# Shaping a minibinder against integration host factor subunit beta

Our target is integration host factor subunit beta from Myxococcaceae.

Target sequence: MTRSELIERIVERATHVPRREVEAIVHAVFEEMSQALIAGRRIELRGFGVFCVRTRRARTGRNPKTGQRVSVPARRTLSFAAGKDLRERLNAPPATAASPIPDTPPGEALSPLPIAAGASFSVPVTG

Starting minibinder: PPPIMFIVRILRSIADDNPEEGREAIMAFMMNLGDHMREKLREEAGGEYAEEAANPEVHINFQ

Predicted structure:
Amino acid sequence: MTRSELIERIVERATHVPRREVEAIVHAVFEEMSQALIAGRRIELRGFGVFCVRTRRARTGRNPKTGQRVSVPARRTLSFAAGKDLRERLNAPPATAASPIPDTPPGEALSPLPIAAGASFSVPVTG
Amino acid sequence: PPPIMFIVRILRSIADDNPEEGREAIMAFMMNLGDHMREKLREEAGGEYAEEAANPEVHINFQ
């Protein structure tokens, strides 16, 4: 799915929000999330999941294909782990003939309190 | 509500209607976030090593 297709699906569900505003919101979200994640903070969202960045330290490892020792450079991994509620939604069959449209407002109005302290950077001295 | 929760509620709503479509939308969100992070890291690092340091892998666990 391309970025444009993702934005279109968001626009379809946010019927009162123009596409250019959806694009701006998505950009702002990516900017804020990137800033927090690069700084080593976790983003934990109730009912959805956890975003974090892990930094793999530079090390000597083995190439699993050849068995040879190789230098593995430091690398960042952006991880998302779905929480229980989201996993249940993703594994549920689309069984009901028509899901009732919920009348709840968008998002829960919880403050962004549960941002746990991010992982600290560790760089090994002896590469 | 925070802009991120607006997007998250929409992604959840997609998953409620069709789990396969929900997974695809979340994957696309994560890939685009990774691309945005890569550009931001490239700007901060600068130089030859920026591309390797600025190219985060994206791992998604729906299980």

Every structure and binding outcome here is a computed prediction, with no experiment behind it.

## Where helix 2 meets the target's charges

We begin with E21D, in the binder's second helix, where glutamate rests against the target's R9 and forms a salt bridge with it. The variant is predicted to bind as tightly as the starting design. Aspartate gives up the packing but keeps the bridge, so the extra reach seems unnecessary. A tie leaves the best design so far unchanged, and E21 stays.

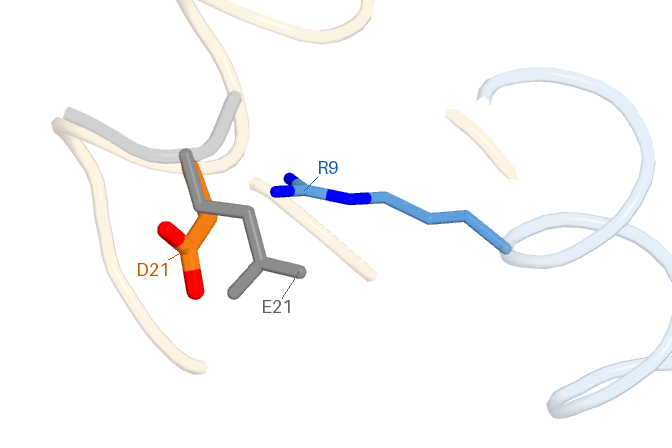
E21D beside the target's R9, with the old side chain in gray, the new one in orange and the target residue in blue. In every panel, a dashed line is a polar contact in that particular model; the text counts only contacts that most of the models share.

Farther along that helix, K40R replaces a lysine that pairs with the target's E31 and touches Q35 and I38. The short version of the prediction: likely no change. Arginine keeps all these contacts, suggesting that either long, positive side chain serves.

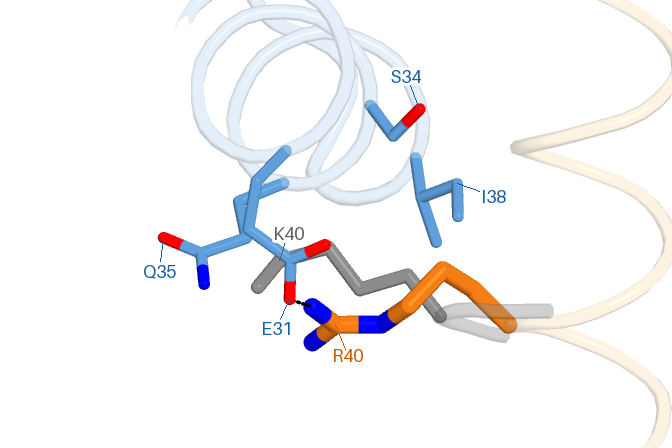
K40R with the target's E31, S34, Q35 and I38.

## The strand and helix 1

Now take N61M, in the binder's strand. The asparagine touches the target's A81, while its backbone hydrogen-bonds to F80 and A82. The result is modelled to be as tight a binder as the best design so far. Methionine preserves those contacts and reaches the target's F121. Pairing through the backbone probably explains this tolerance.

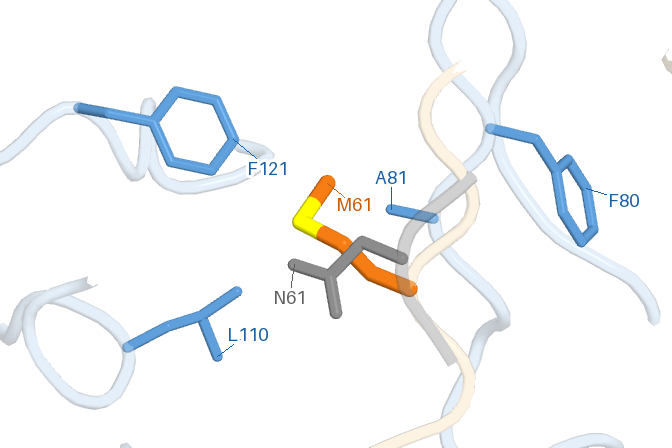
N61M with the target's F80, A81, L110 and F121.

Next door, I60Y replaces an isoleucine that only grazes the target's F80. In the predictions, this binder performs like the best design so far. Tyrosine settles against F80, as does the binder's F62, but the added aromatic contact brings no evident benefit.

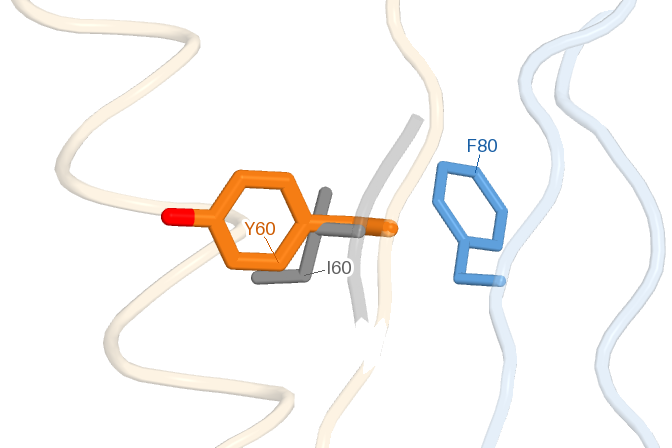
I60Y beside the target's F80.

In helix 1, R12L replaces an arginine lying against the target's F48 and R89, close to the latter's positive charge. We expect this variant to bind just as the best design so far does. Leucine keeps both neighbors and removes the like-charge pairing. Elsewhere, hydrogen bonds are gained, while the binder's E57 loses its backbone bond to the target's R76, so the effects may cancel.

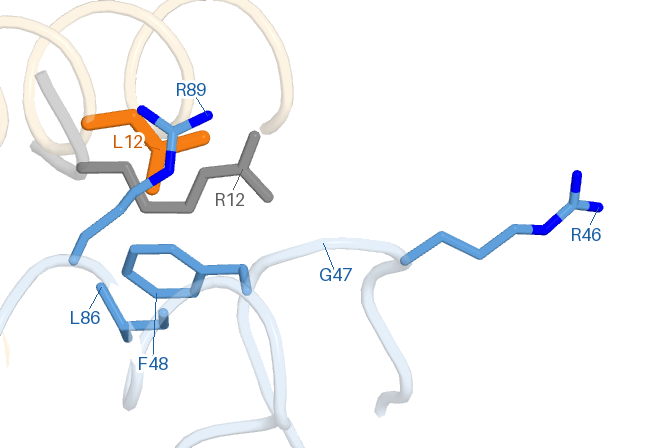
R12L with the target's R46, G47, F48, L86 and R89.

Toward the end of that helix, D17T replaces an aspartate that forms a salt bridge with the target's R13. The computed verdict is a hit comparable to the best design so far. Threonine hardly reaches R13, which suggests the bridge is dispensable.

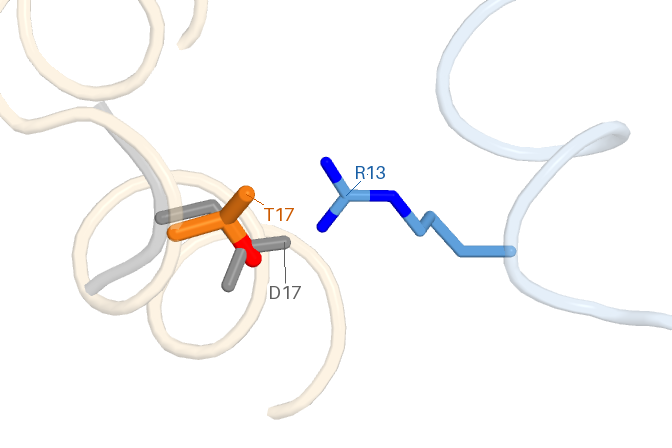
D17T beside the target's R13.

## The strand and the margins of the interface

P56L sits at the start of the binder's strand, where proline touches the target's R76. This complex is predicted to hold together more tightly than that of the best design so far. Leucine contacts both R76 and T77, and the binder's E52 now packs against R76 and forms a salt bridge with it, although some packing is lost elsewhere. A larger side chain and a backbone freed from proline's ring may let this region seat better. We carry P56L forward.

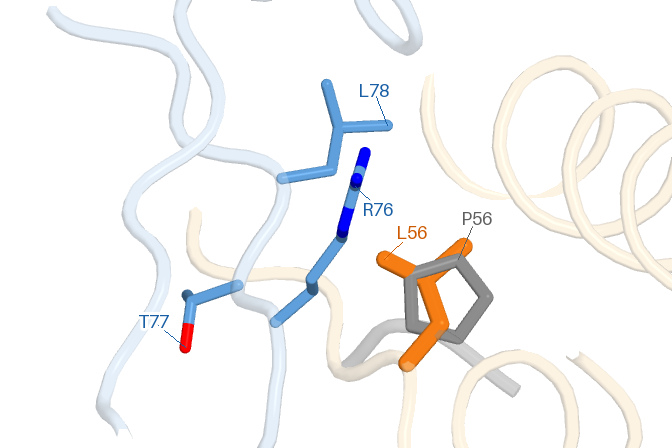
P56L with the target's R76, T77 and L78.

E52L, in helix 3, replaces that very glutamate, now paired with the target's R76. Briefly, the prediction is likely no change from the best design so far. Leucine keeps the packing and loses the salt bridge, so that bridge probably does not account for the gain from P56L.

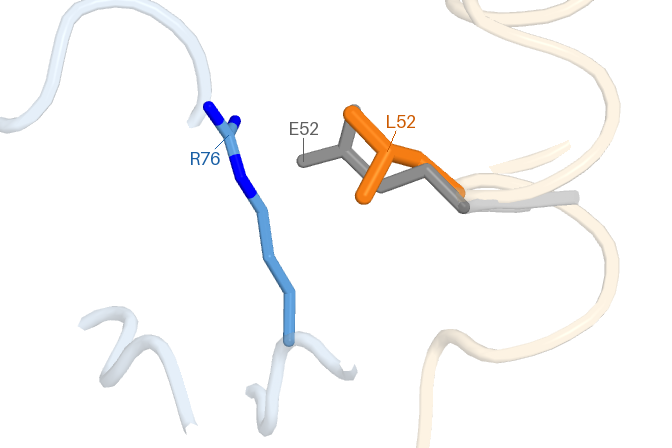
E52L beside the target's R76.

Just beyond the strand we evaluate F62I, where the loop's phenylalanine leans on the target's L90. The resulting binder is predicted to be as tight as the best design so far. Isoleucine touches the target's F80 and A82 as well as L90, so an aromatic ring appears optional.

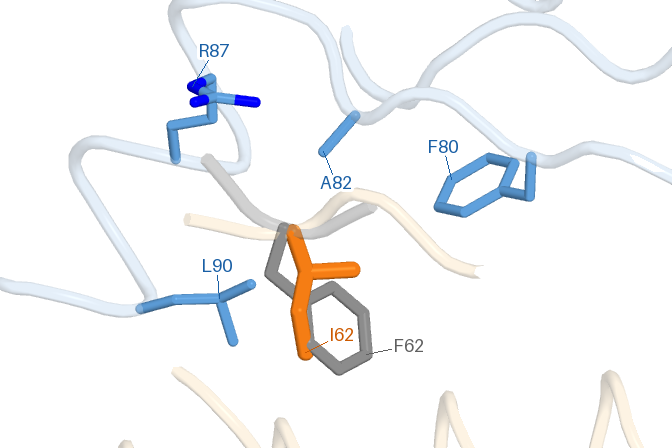
F62I with the target's F80, A82, R87 and L90.

Back in helix 1, D17M replaces the aspartate paired with the target's R13. The binder bearing it performs, by computation, like the best design so far. Methionine finds no lasting contact with the target. As with threonine, losing the bridge costs nothing apparent, perhaps because water competes well for those charges.

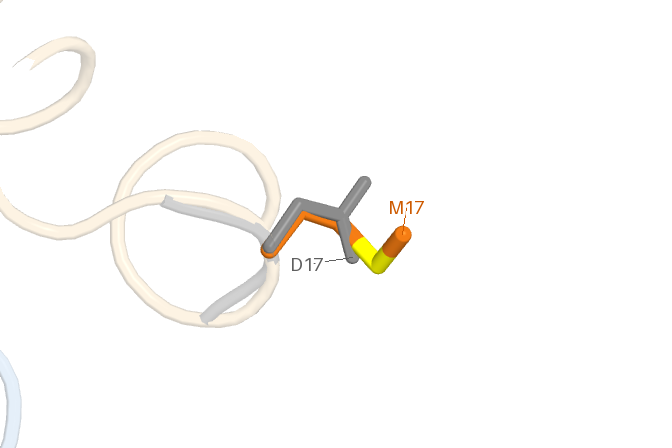
D17M, with the old binder laid onto the new pose and no target residue close enough to draw.

In the middle of the strand, V58F replaces a valine that sits against the target's L78. Its expected affinity matches that of the best design so far. Phenylalanine still meets L78, and new packing appears nearby, while the binder's E21 loses its hold on the target's R9. These changes may offset one another.

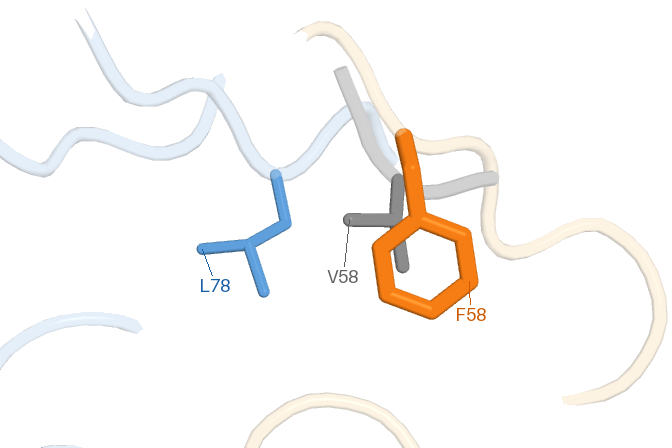
V58F beside the target's L78.

F62E brings us back to the loop phenylalanine that touches the target's L90. We get a predicted hit on a par with the best design so far. Glutamate also reaches L90. With aromatic, branched and acidic side chains faring alike, this position seems to contribute little through its particular chemistry.

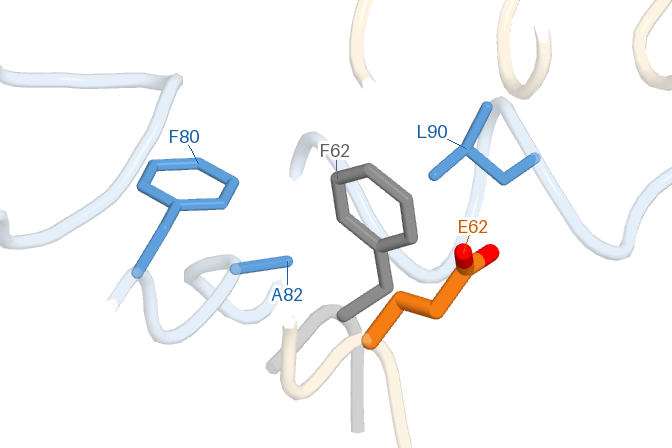
F62E with the target's F80, A82 and L90.

## The helical contacts and the strand's side chains

In helix 2, A25V replaces an alanine that only brushes the target's M1 and L6. The variant is modelled to bind more tightly than the best design so far. Valine nestles against the target's L6 and R9, and the binder's I7 gains contact with the target's V26. The likely reason is that a modest increase in nonpolar bulk fills space that alanine leaves open. We carry A25V forward alongside P56L.

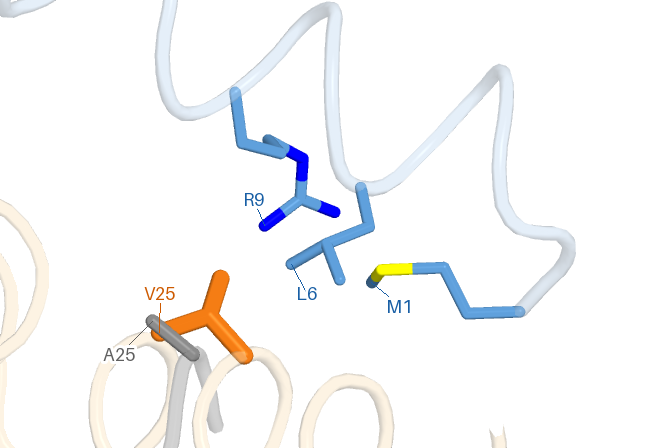
A25V with the target's M1, L6 and R9.

In helix 1, I14M replaces an isoleucine resting against the target's R13. The prediction, in short: likely worse binding than the best design so far. Methionine touches the target's R9, I10 and R13, but the binder's E21 and V25 both stop packing against R9. The longer side chain may be gaining its contacts at its neighbors' expense.

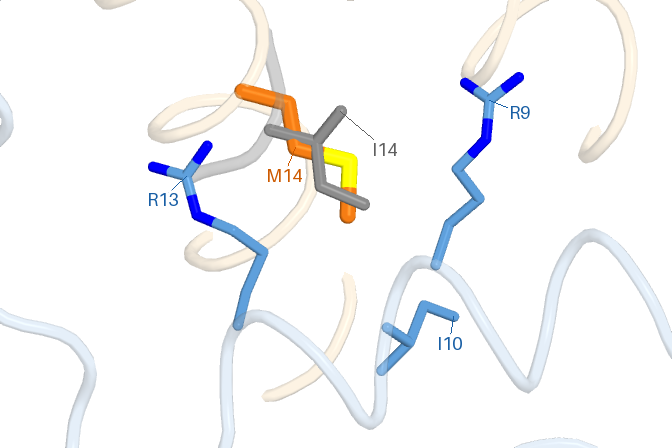
I14M with the target's R9, I10 and R13.

One position along we have A15S, where alanine makes only glancing contact with the target's L86 and L90. The result is a looser predicted binder than the best design so far. Serine skims the same residues and the target's R89, so the contacts do not explain the drop. A hydroxyl may be unwelcome beside leucines, or serine may support the helix less well.

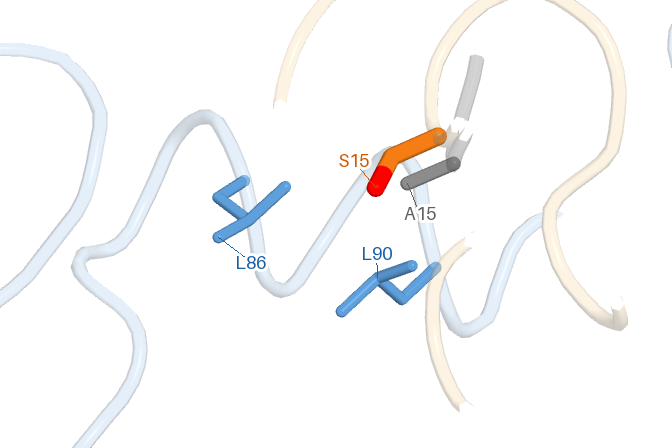
A15S with the target's L86 and L90.

Returning to helix 2, A28H replaces an alanine tucked against the target's M1 and L6. This binder is computed to perform like the best design so far. Histidine keeps M1 but loses L6, which the binder's N32 now touches, possibly compensating.

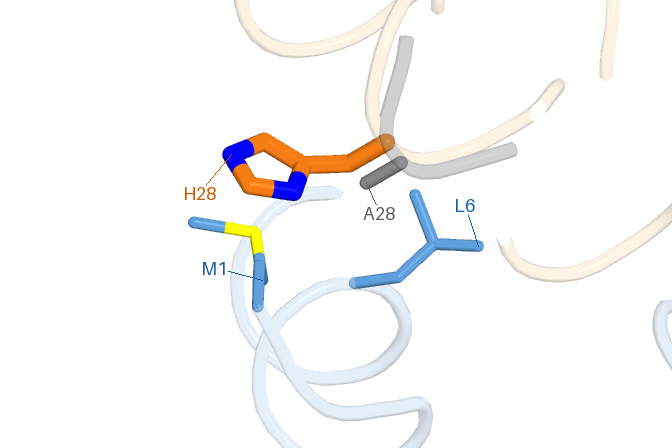
A28H with the target's M1 and L6.

On the strand, H59W replaces a histidine whose backbone hydrogen-bonds to the target's L78 and F80. The variant is expected to bind just as avidly as the best design so far. Tryptophan keeps those bonds and adds contact with the target's T77. As at binder position 61, the backbone probably matters more than the side chain.

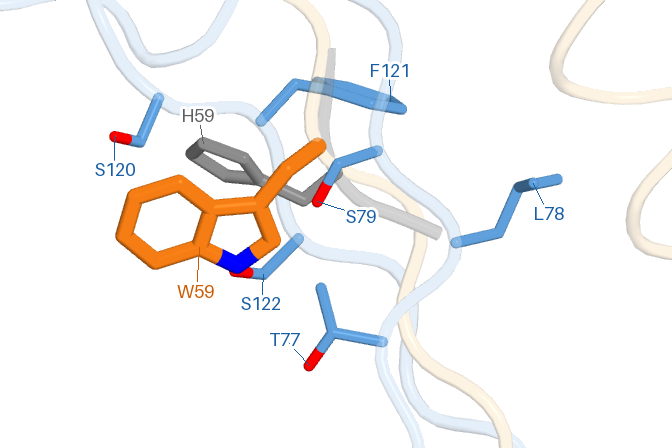
H59W with the target's T77, L78, S79, S120, F121 and S122.

## The interface as a whole

The best design overall carries P56L and A25V, and its predicted binding is far better than the starting design's, with a confidently modelled interface.

Final sequence: PPPIMFIVRILRSIADDNPEEGREVIMAFMMNLGDHMREKLREEAGGEYAEEAANLEVHINFQ

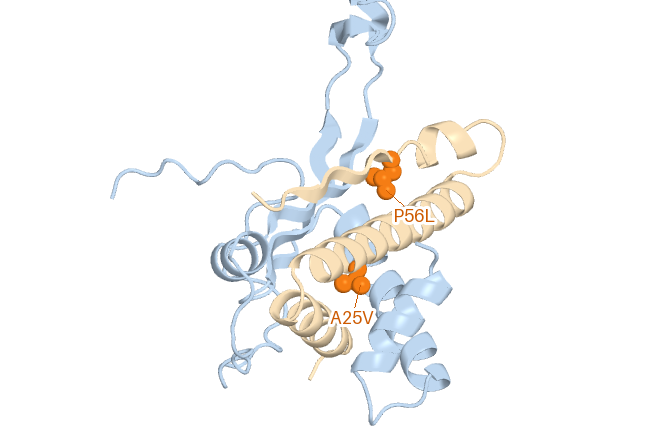
The whole final complex, with the target in pale blue, the binder in pale orange and the side chains changed by P56L and A25V as orange spheres.

So what does this target want? The predictions favor a broad nonpolar face joined to a paired strand. The binder's I4, F6, I7, V8 and L11 in helix 1, with I26, F29, M30, L33 and M37 in helix 2, cover target residues including I25, F30, M33, F48, F51, L78 and F80. None of these binder positions is varied here, so we infer their importance from the structure. Binder positions 57, 59 and 61 pair through their backbones with the target stretch from R76 to A82, and 59 and 61 accept the replacements tried.

The clearest predicted preferences are for moderate nonpolar side chains: leucine over proline at binder position 56, beside the target's R76 and T77, and valine over alanine at 25, beside the target's L6 and R9. The salt bridges from binder positions 17 and 52 appear individually expendable, and position 62 is permissive.

Finally, the predictions favor keeping the binder's branched I14 and small A15, and avoiding methionine and serine, respectively, at those positions. Extra contacts alone are a poor guide: the larger aromatics at binder positions 58, 59 and 60 bring no predicted gain.